# Tuning a minibinder against nucleoside-diphosphate kinase

The target is a *Caenorhabditis* nucleoside-diphosphate kinase: MTTVGSQNALKFLVVLKPEIVAHRVLAQVALSELRSNGIEIEEMRQMKISGSLAKQLYAQHQGKFFYDRLVRHISSGPVIAMRVSGNARKCIGSSRLWPRLEPTVQPIRQRFALSDVRNVAHASDEDAAEKELQLFELI

The starting design is an 88-residue minibinder: SLVDELIDRIEDALFELVKAIDRAPLSMTEDEQLAEVERVRAGVQGTFDELFENASTPGEREAAQEMHANQFVSLENIVREHFAHRRQ

Computed backbone of the complex, before any changes:
Amino acid sequence: MTTVGSQNALKFLVVLKPEIVAHRVLAQVALSELRSNGIEIEEMRQMKISGSLAKQLYAQHQGKFFYDRLVRHISSGPVIAMRVSGNARKCIGSSRLWPRLEPTVQPIRQRFALSDVRNVAHASDEDAAEKELQLFELI
Amino acid sequence: SLVDELIDRIEDALFELVKAIDRAPLSMTEDEQLAEVERVRAGVQGTFDELFENASTPGEREAAQEMHANQFVSLENIVREHFAHRRQ
């Protein structure tokens, strides 16, 4: 017997960062890329992340040299926070921007990341996803 | 740190440029916008030179090199996406 139709896929947090949301075409391209890769966007909210929320999201990076830049950037302007069905990390791509992947398959970061901090989106790891969704009140 | 401040200055200039591309007047051509991207690149080059001089760890040097290598590819892609959308 199978219960596939009644089981939920894992849910993940994706946050489009301020540099993407500040450009309407880029925001639309990012949403379109998620959908075209089979990622279902279940809930979506445009919001501004407080400094306190940003520090909680990035708490595991406290003490690293880029931590203050991460917190400042993600709280610097409107973002789009989403609960998605399916793991978006492959579509978003690696934080390592070089070497270039195959020309015909380029993750969103390979196309649009400006730096290690301004790198398009945050996507939760599988083991942090529920906690981060709760933090953003998306579950 | 001085490395963080230099990176911040570069990242801020790039972010302002992304916002400016979104706000480009309808009379702005793709070539004019690419020329603006080139002006910003030239304008931050001194900051990159200082960053390369002051990056003291292999990790800092690698991050600086990756950022410098990628900024034009990403900015050109952003301009191309903006103007492709405008033509629709």
């Amino acid at each position: 017997m199978t219960t596939v139709g009644s089981q939920n896929a894992l849910k993940f947090l994706v946050v489009l960062k301020p540099e993407i949301v500040a450009h309407r075409v880029l925001a639309q391209v990012a949403l379109s890329e998620l959908r075209s890769n089979g990622i279902e966007i279940e809930e979506m909210r445009q919001m501004k992340i407080s400094g306190s929320l940003a520090k909680q999201l990035y708490a595991q990076h406290q003490g690293k040299f880029f931590y203050d830049r991460l917190v400042r950037h993600i709280s610097s302007g409107p973002v789009i926070a989403m609960r998605v069905s399916g793991n978006a990390r492959k579509c978003i791509g690696s934080s390592r921007l070089w070497p270039r992947l195959e020309p015909t398959v380029q993750p969103i970061r390979q196309r649009f990341a400006l730096s290690d901090v301004r790198n398009v989106a945050h996507a939760s790891d599988e083991d942090a996803a529920e906690k981060e969704l709760q933090l953003f009140e998306l579950i | 740190s001085l490395v963080d401040e230099l990176i911040d200055r570069i990242e801020d200039a790039l972010f302002e440029l992304v916002k400016a591309i979104d706000r480009a007047p309808l009379s702005m051509t793709e070539d004019e916008q690419l020329a603006e991207v080139e002006r910003v690149r030239a304008g931050v080059q001194g900051t990159f030179d200082e960053l390369f001089e002051n990056a003291s760890t292999p990790g800092e040097r690698e991050a600086a090199q990756e950022m410098h290598a990628n900024q034009f590819v990403s900015l050109e892609n952003i301009v191309r996406e903006h103007f492709a959308h405008r033509r629709q």

The site mixes positive charge with hydrophobic patches. The binder's first helix runs from the target's Arg69, Arg72 and Arg118 to its His23 and Arg24. The third helix lies across the target's Trp98, the stretch from Arg111 to Ser115, and Val25.

All structures here, and the effect of every change, come from a model's predictions rather than from measurement. Each variant is built on and compared with the best design so far, called the template.

## 1. M67A + N70H

Think of M67A + N70H as roughly neutral for predicted binding. On the third helix, Ala67 loses methionine's contact with the target's Ser115. His70 leaves the target's Trp98 for Arg100 and a hydrogen bond to the Gln110 backbone. The losses and gains may cancel, and the starting design remains the template.

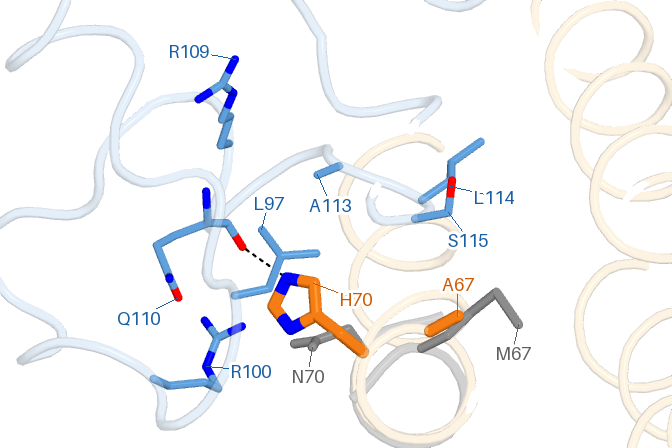
M67A and N70H near the target's Leu97, Arg100, Gln110 and Ser115, with old side chains gray, new ones orange and target residues blue. Only one of the repeated predictions is pictured each time, with dashes for its possible hydrogen bonds; a bond that most other predictions lack is treated as absent in the text.

## 2. E66R + H85W

Given E66R + H85W, the model expects greatly improved binding. On the third helix, Glu66 hardly reaches the target, whereas Arg66 lies against its Trp98 and forms a salt bridge with Asp116, despite the target's Arg96 nearby. Trp85, like histidine, rests on the target's Val25. Arginine plausibly suits an aromatic ring beside an acid, though this variant cannot separate the changes. Both enter the template.

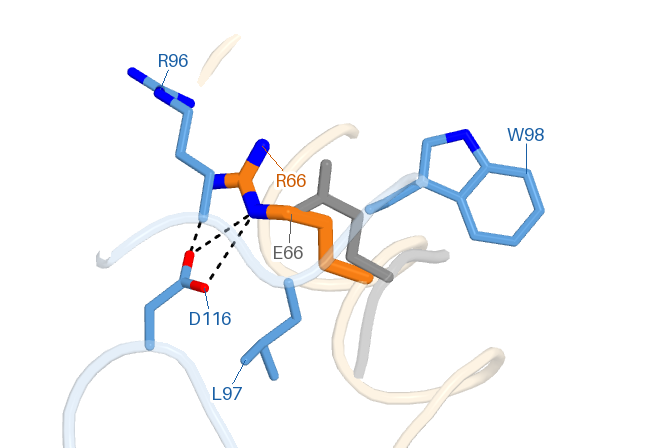
E66R beside the target's Arg96, Trp98 and Asp116.

## 3. V18I + I21A

The sequence containing V18I + I21A is predicted to bind far more loosely. On the first helix, Ile18 adds contact with the target's Leu114, but Ala21 only grazes its His23. The binder's His82 also loses its hydrogen bond to that histidine, suggesting that the fit around it matters. Neither change is kept.

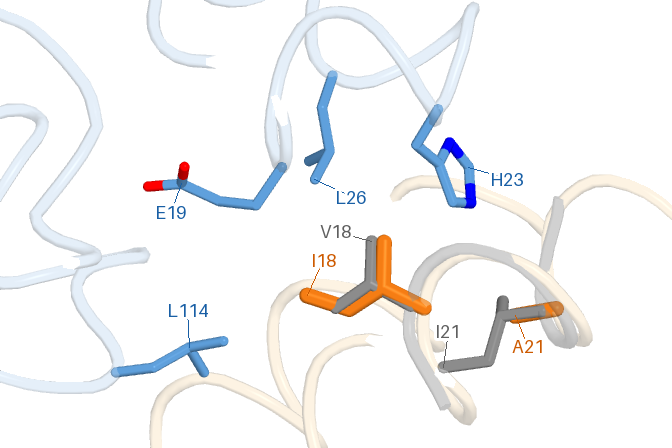
V18I and I21A around the target's His23 and Leu114.

## 4. E11I + V73A

After E11I + V73A, the binder is expected to hold much more weakly. Glu11, on the first helix, forms salt bridges with the target's Arg69 and Arg118 and a hydrogen bond with Ser115. Isoleucine's nonpolar side chain can make none of these. Ala73 also loses the target's Arg100, so either change may contribute. The template stands.

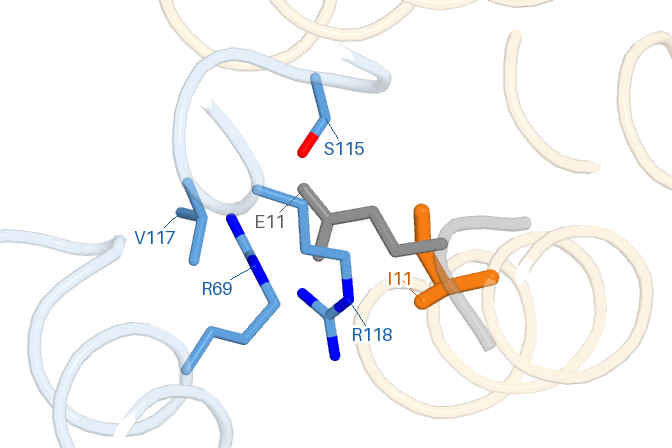
E11I among the target's Arg69, Ser115 and Arg118.

## 5. D4E + I78W

Think of D4E + I78W as a predicted downgrade. Glu4 preserves the salt bridge to the target's Arg69. Trp78 spreads beyond isoleucine's target partners, Leu26 and Phe112, to Glu19, Ile20, His23 and Leu114. However, the binder's Phe15 and Lys19 lose contacts, so the bulky ring may disturb the first helix. The pair is dropped.

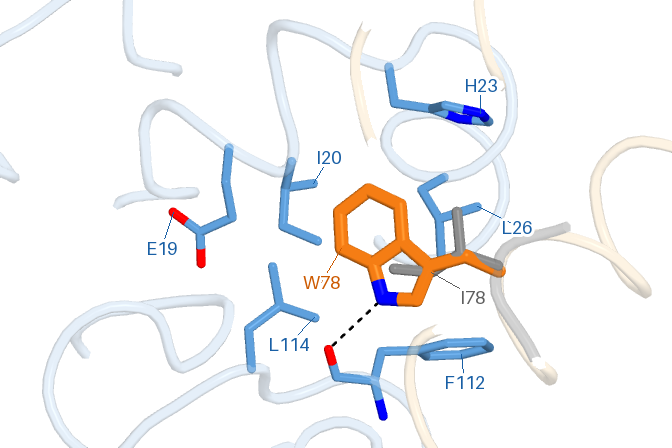
I78W with the target's Glu19, His23, Leu26, Phe112 and Leu114.

## 6. D22N + V73T

Given D22N + V73T, the model expects essentially unaltered binding. Asn22 gives up the salt bridge to the target's Arg24 but still hydrogen-bonds to the backbone there. Thr73, shaped like valine, stays against the target's Arg100. The charge at binder position 22 looks dispensable, and the template is unchanged.

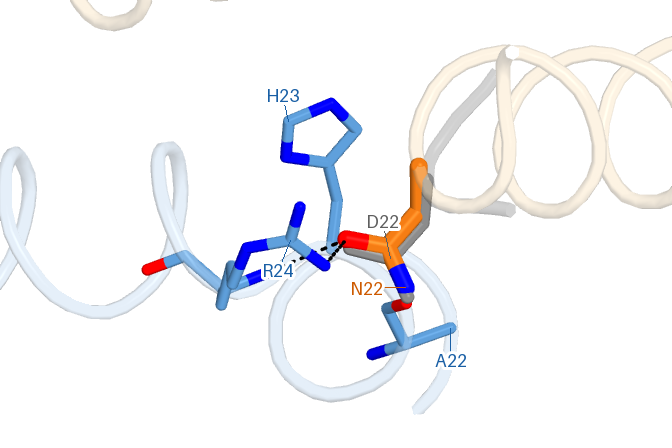
D22N beside the target's Ala22, His23 and Arg24.

## 7. I7F + D8E

The sequence containing I7F + D8E is predicted to bind more tightly. Early in the first helix, Phe7 keeps isoleucine's contact with the target's Arg69 and also reaches Phe65. Glu8 retains a salt bridge to the target's Arg72 but loses the one to Arg118. Aromatic packing is a plausible explanation, though neither change is tested alone. This becomes the template.

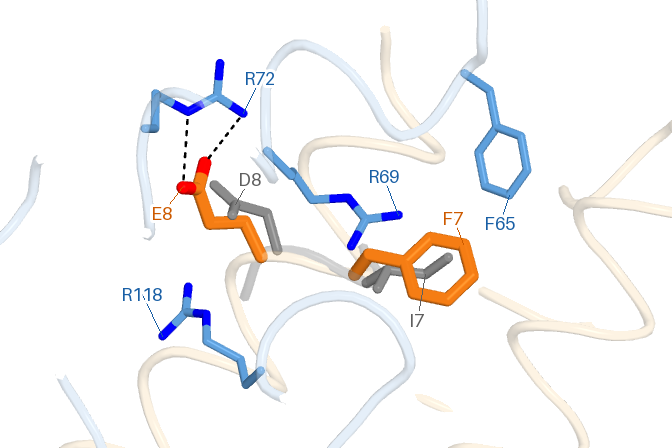
I7F and D8E near the target's Phe65, Arg69, Arg72 and Arg118.

## 8. D22N + W85H

After D22N + W85H, the binder is expected to bind much as before. Asn22 again holds the target's backbone without a salt bridge, and His85 meets the target's Val25 as tryptophan does. The larger ring seems unnecessary, but the template stays as it is.

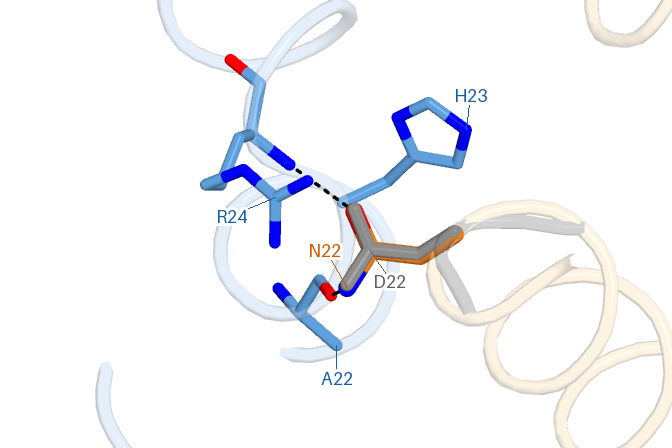
D22N against the target's Ala22, His23 and Arg24.

## 9. F7N + D12V

Think of F7N + D12V as a step down in modelled binding. Asn7 still touches the target's Arg69 but no longer its Phe65, and Val12 cannot replace aspartate's salt bridge to the target's Arg118. An aromatic contact and a charge pair vanish together, so either could matter. Neither change carries forward.

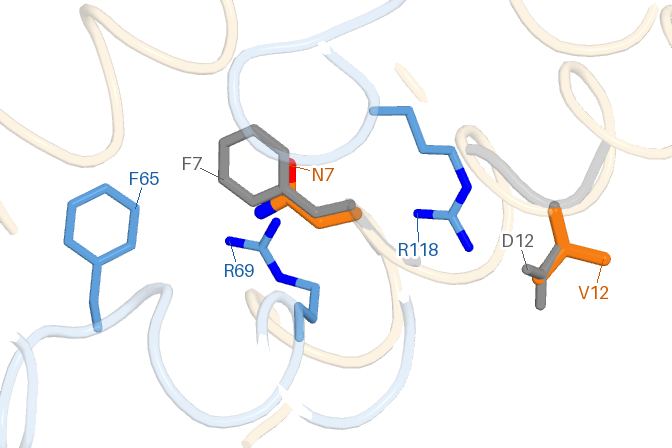
F7N and D12V with the target's Phe65, Arg69 and Arg118.

## 10. D22N + E81I

Given D22N + E81I, the model expects little difference. Salt bridges to the target's Arg24 and Arg111 both disappear. Ile81, late in the third helix, stays on the target's Phe112 and adds Val25 and Val29, hydrophobic contacts that may compensate. The template is retained.

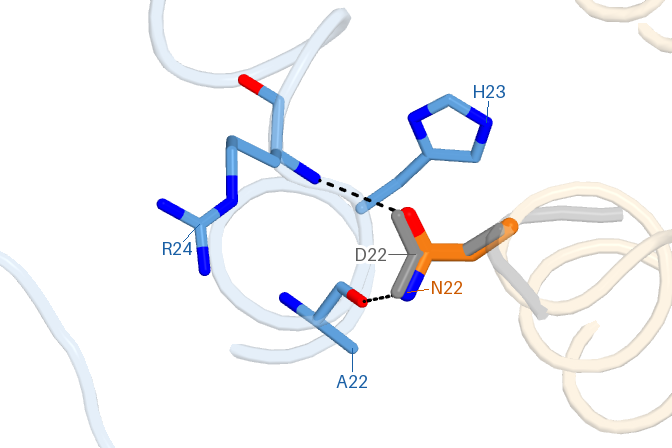
D22N next to the target's Ala22, His23 and Arg24.

## 11. F15W + A69Y

The sequence containing F15W + A69Y is predicted to bind more loosely. In the middle of the first helix, Trp15 keeps the target's Pro18, Glu19 and His73 but loses Ala22. Tyr69 extends from the target's Trp98 to Pro99. The binder's Asn70 and His82 also lose interactions, hinting that added bulk shifts the fit. Both changes are set aside.

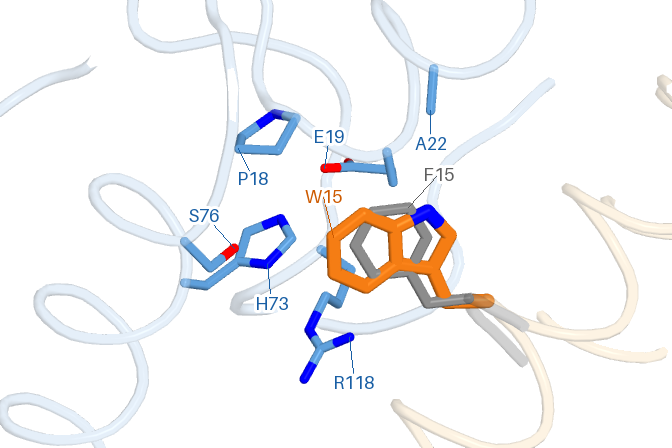
F15W among the target's Pro18, Glu19, Ala22 and His73.

## 12. E11I + I21F

After E11I + I21F, predicted binding is far weaker. Ile11 again forfeits the salt bridges to the target's Arg69 and Arg118. Phe21, though larger than isoleucine, scarcely meets the target's His23. Both positions figure in earlier steep losses, suggesting that each is sensitive. The template holds.

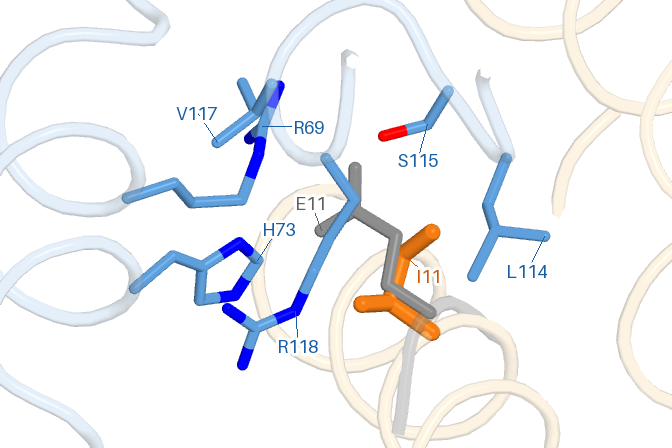
E11I near the target's Arg69, His73, Ser115 and Arg118.

## 13. E81I + W85H

Think of E81I + W85H as about neutral for computed binding. Ile81 again trades the salt bridge with the target's Arg111 for packing against Val25 and Val29, while His85 maintains contact with that same Val25. This end of the third helix appears tolerant. Neither change is adopted.

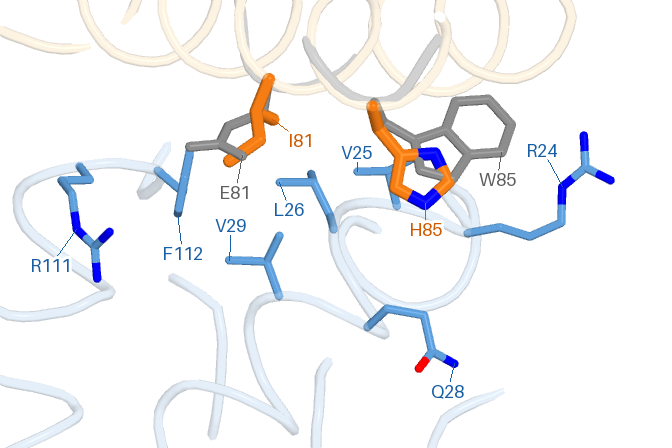
E81I and W85H by the target's Val25, Val29, Arg111 and Phe112.

## 14. E11Q + E76R

Given E11Q + E76R, the model expects diminished binding. Gln11 keeps the hydrogen bond to the target's Ser115 but loses the arginine salt bridges. Binder position 76 makes no lasting target contact before or after. Since glutamine is nearly glutamate's size, the missing charge is the likelier cause, though Arg76 could act indirectly. The template stays.

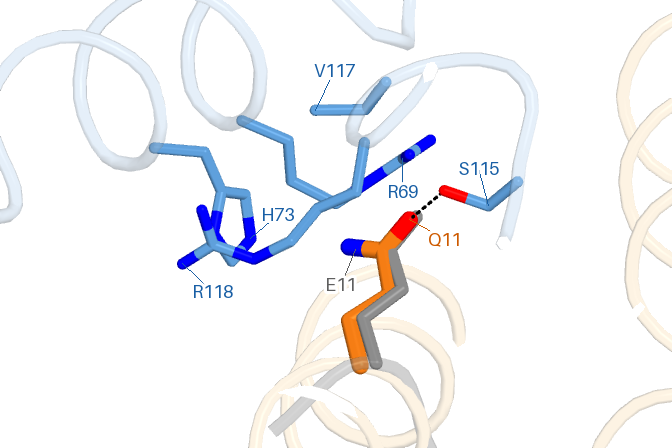
E11Q with the target's Arg69, Ser115 and Arg118.

## 15. D12N + W85H

The sequence containing D12N + W85H is predicted to bind about as tightly as the template, which remains in place. Asn12 replaces the salt bridge to the target's Arg118 with a hydrogen bond, which may be enough. His85 stays on the target's Val25 and adds a hydrogen bond to Gln28.

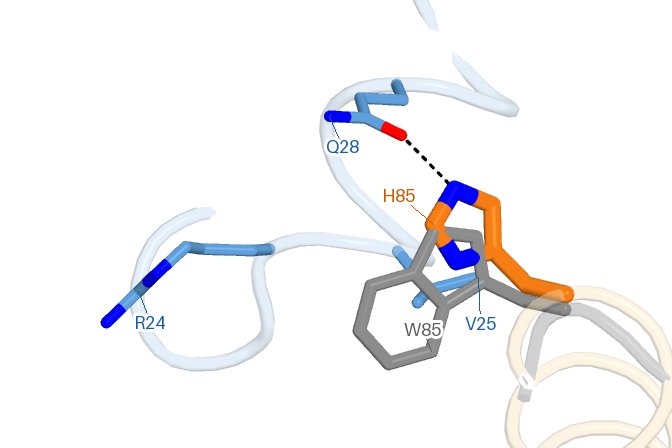
W85H beside the target's Arg24, Val25 and Gln28.

## 16. F7V + K19I

After F7V + K19I, the binder is expected to bind more loosely. Val7 touches the target's Arg69 but falls short of Phe65, while binder position 19 only brushes the target's Ala22 either way. This suggests that position 7 needs reach as well as hydrophobicity. The pair is not kept.

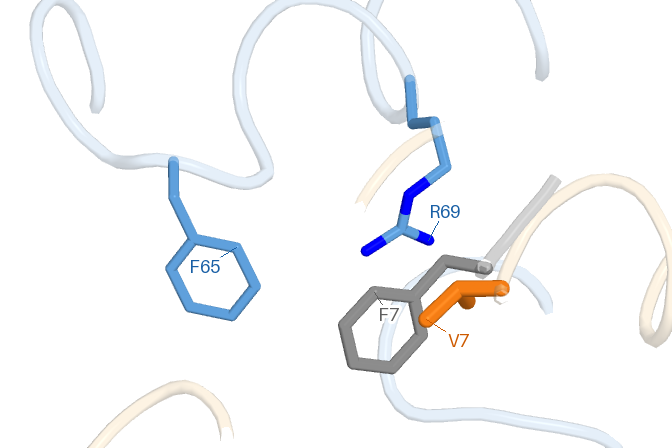
F7V facing the target's Phe65 and Arg69.

## 17. F15L + E60D

Think of F15L + E60D as a downgrade to predicted binding. Leu15 holds the target's Glu19 but loses Pro18, Ala22 and His73. The shorter Asp60, on the third helix, nearly leaves the target's Phe65, and the binder's Phe7 loses it too. Thinner packing at both patches may explain the drop, and the template is unchanged.

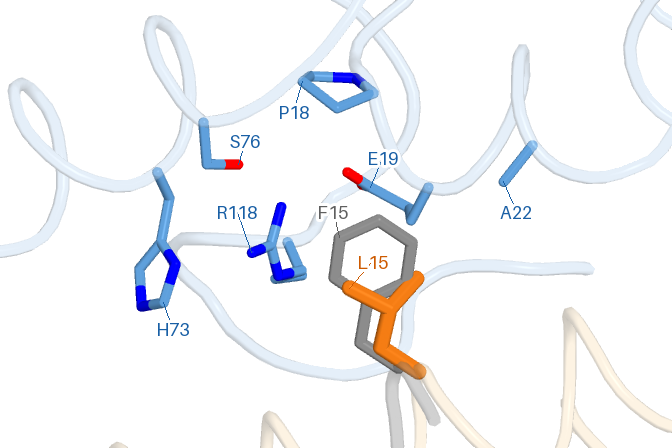
F15L near the target's Pro18, Glu19, Ala22 and His73.

## What this target wants

The best design is variant 7, which carries I7F + D8E + E66R + H85W and is predicted to bind far better than the start, with a confidently modelled interface.

Its sequence is: SLVDELFERIEDALFELVKAIDRAPLSMTEDEQLAEVERVRAGVQGTFDELFENASTPGEREAAQRMHANQFVSLENIVREHFAWRRQ

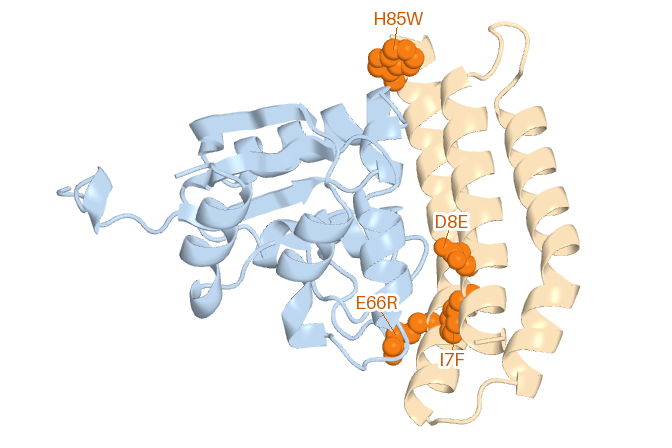
The final complex, with the target pale blue, the binder pale orange and side chains that differ from the start as orange spheres.

Because every variant pairs two changes, preferences at single positions are inferences. On the binder's first helix, the predictions favor glutamate at 11, between the target's Arg69 and Arg118. They also favor phenylalanine at 7, against the target's Phe65, and at 15, against its Pro18 and Ala22. The binder's Val18 and Ile21 appear well sized for the target's His23.

On the third helix, they favor arginine at 66, beside the target's Trp98 and Asp116, and isoleucine at 78, against its Leu26 and Phe112. There is more freedom elsewhere in the binder: asparagine at 12 or 22, isoleucine at 81 and histidine at 85 all appear in variants with little predicted effect.

The predictions argue against removing the charge at binder position 11, shrinking 7, resizing 15 or 21 in either direction, and putting tryptophan at 78. This site seems to reward matched charge and shape more than added bulk.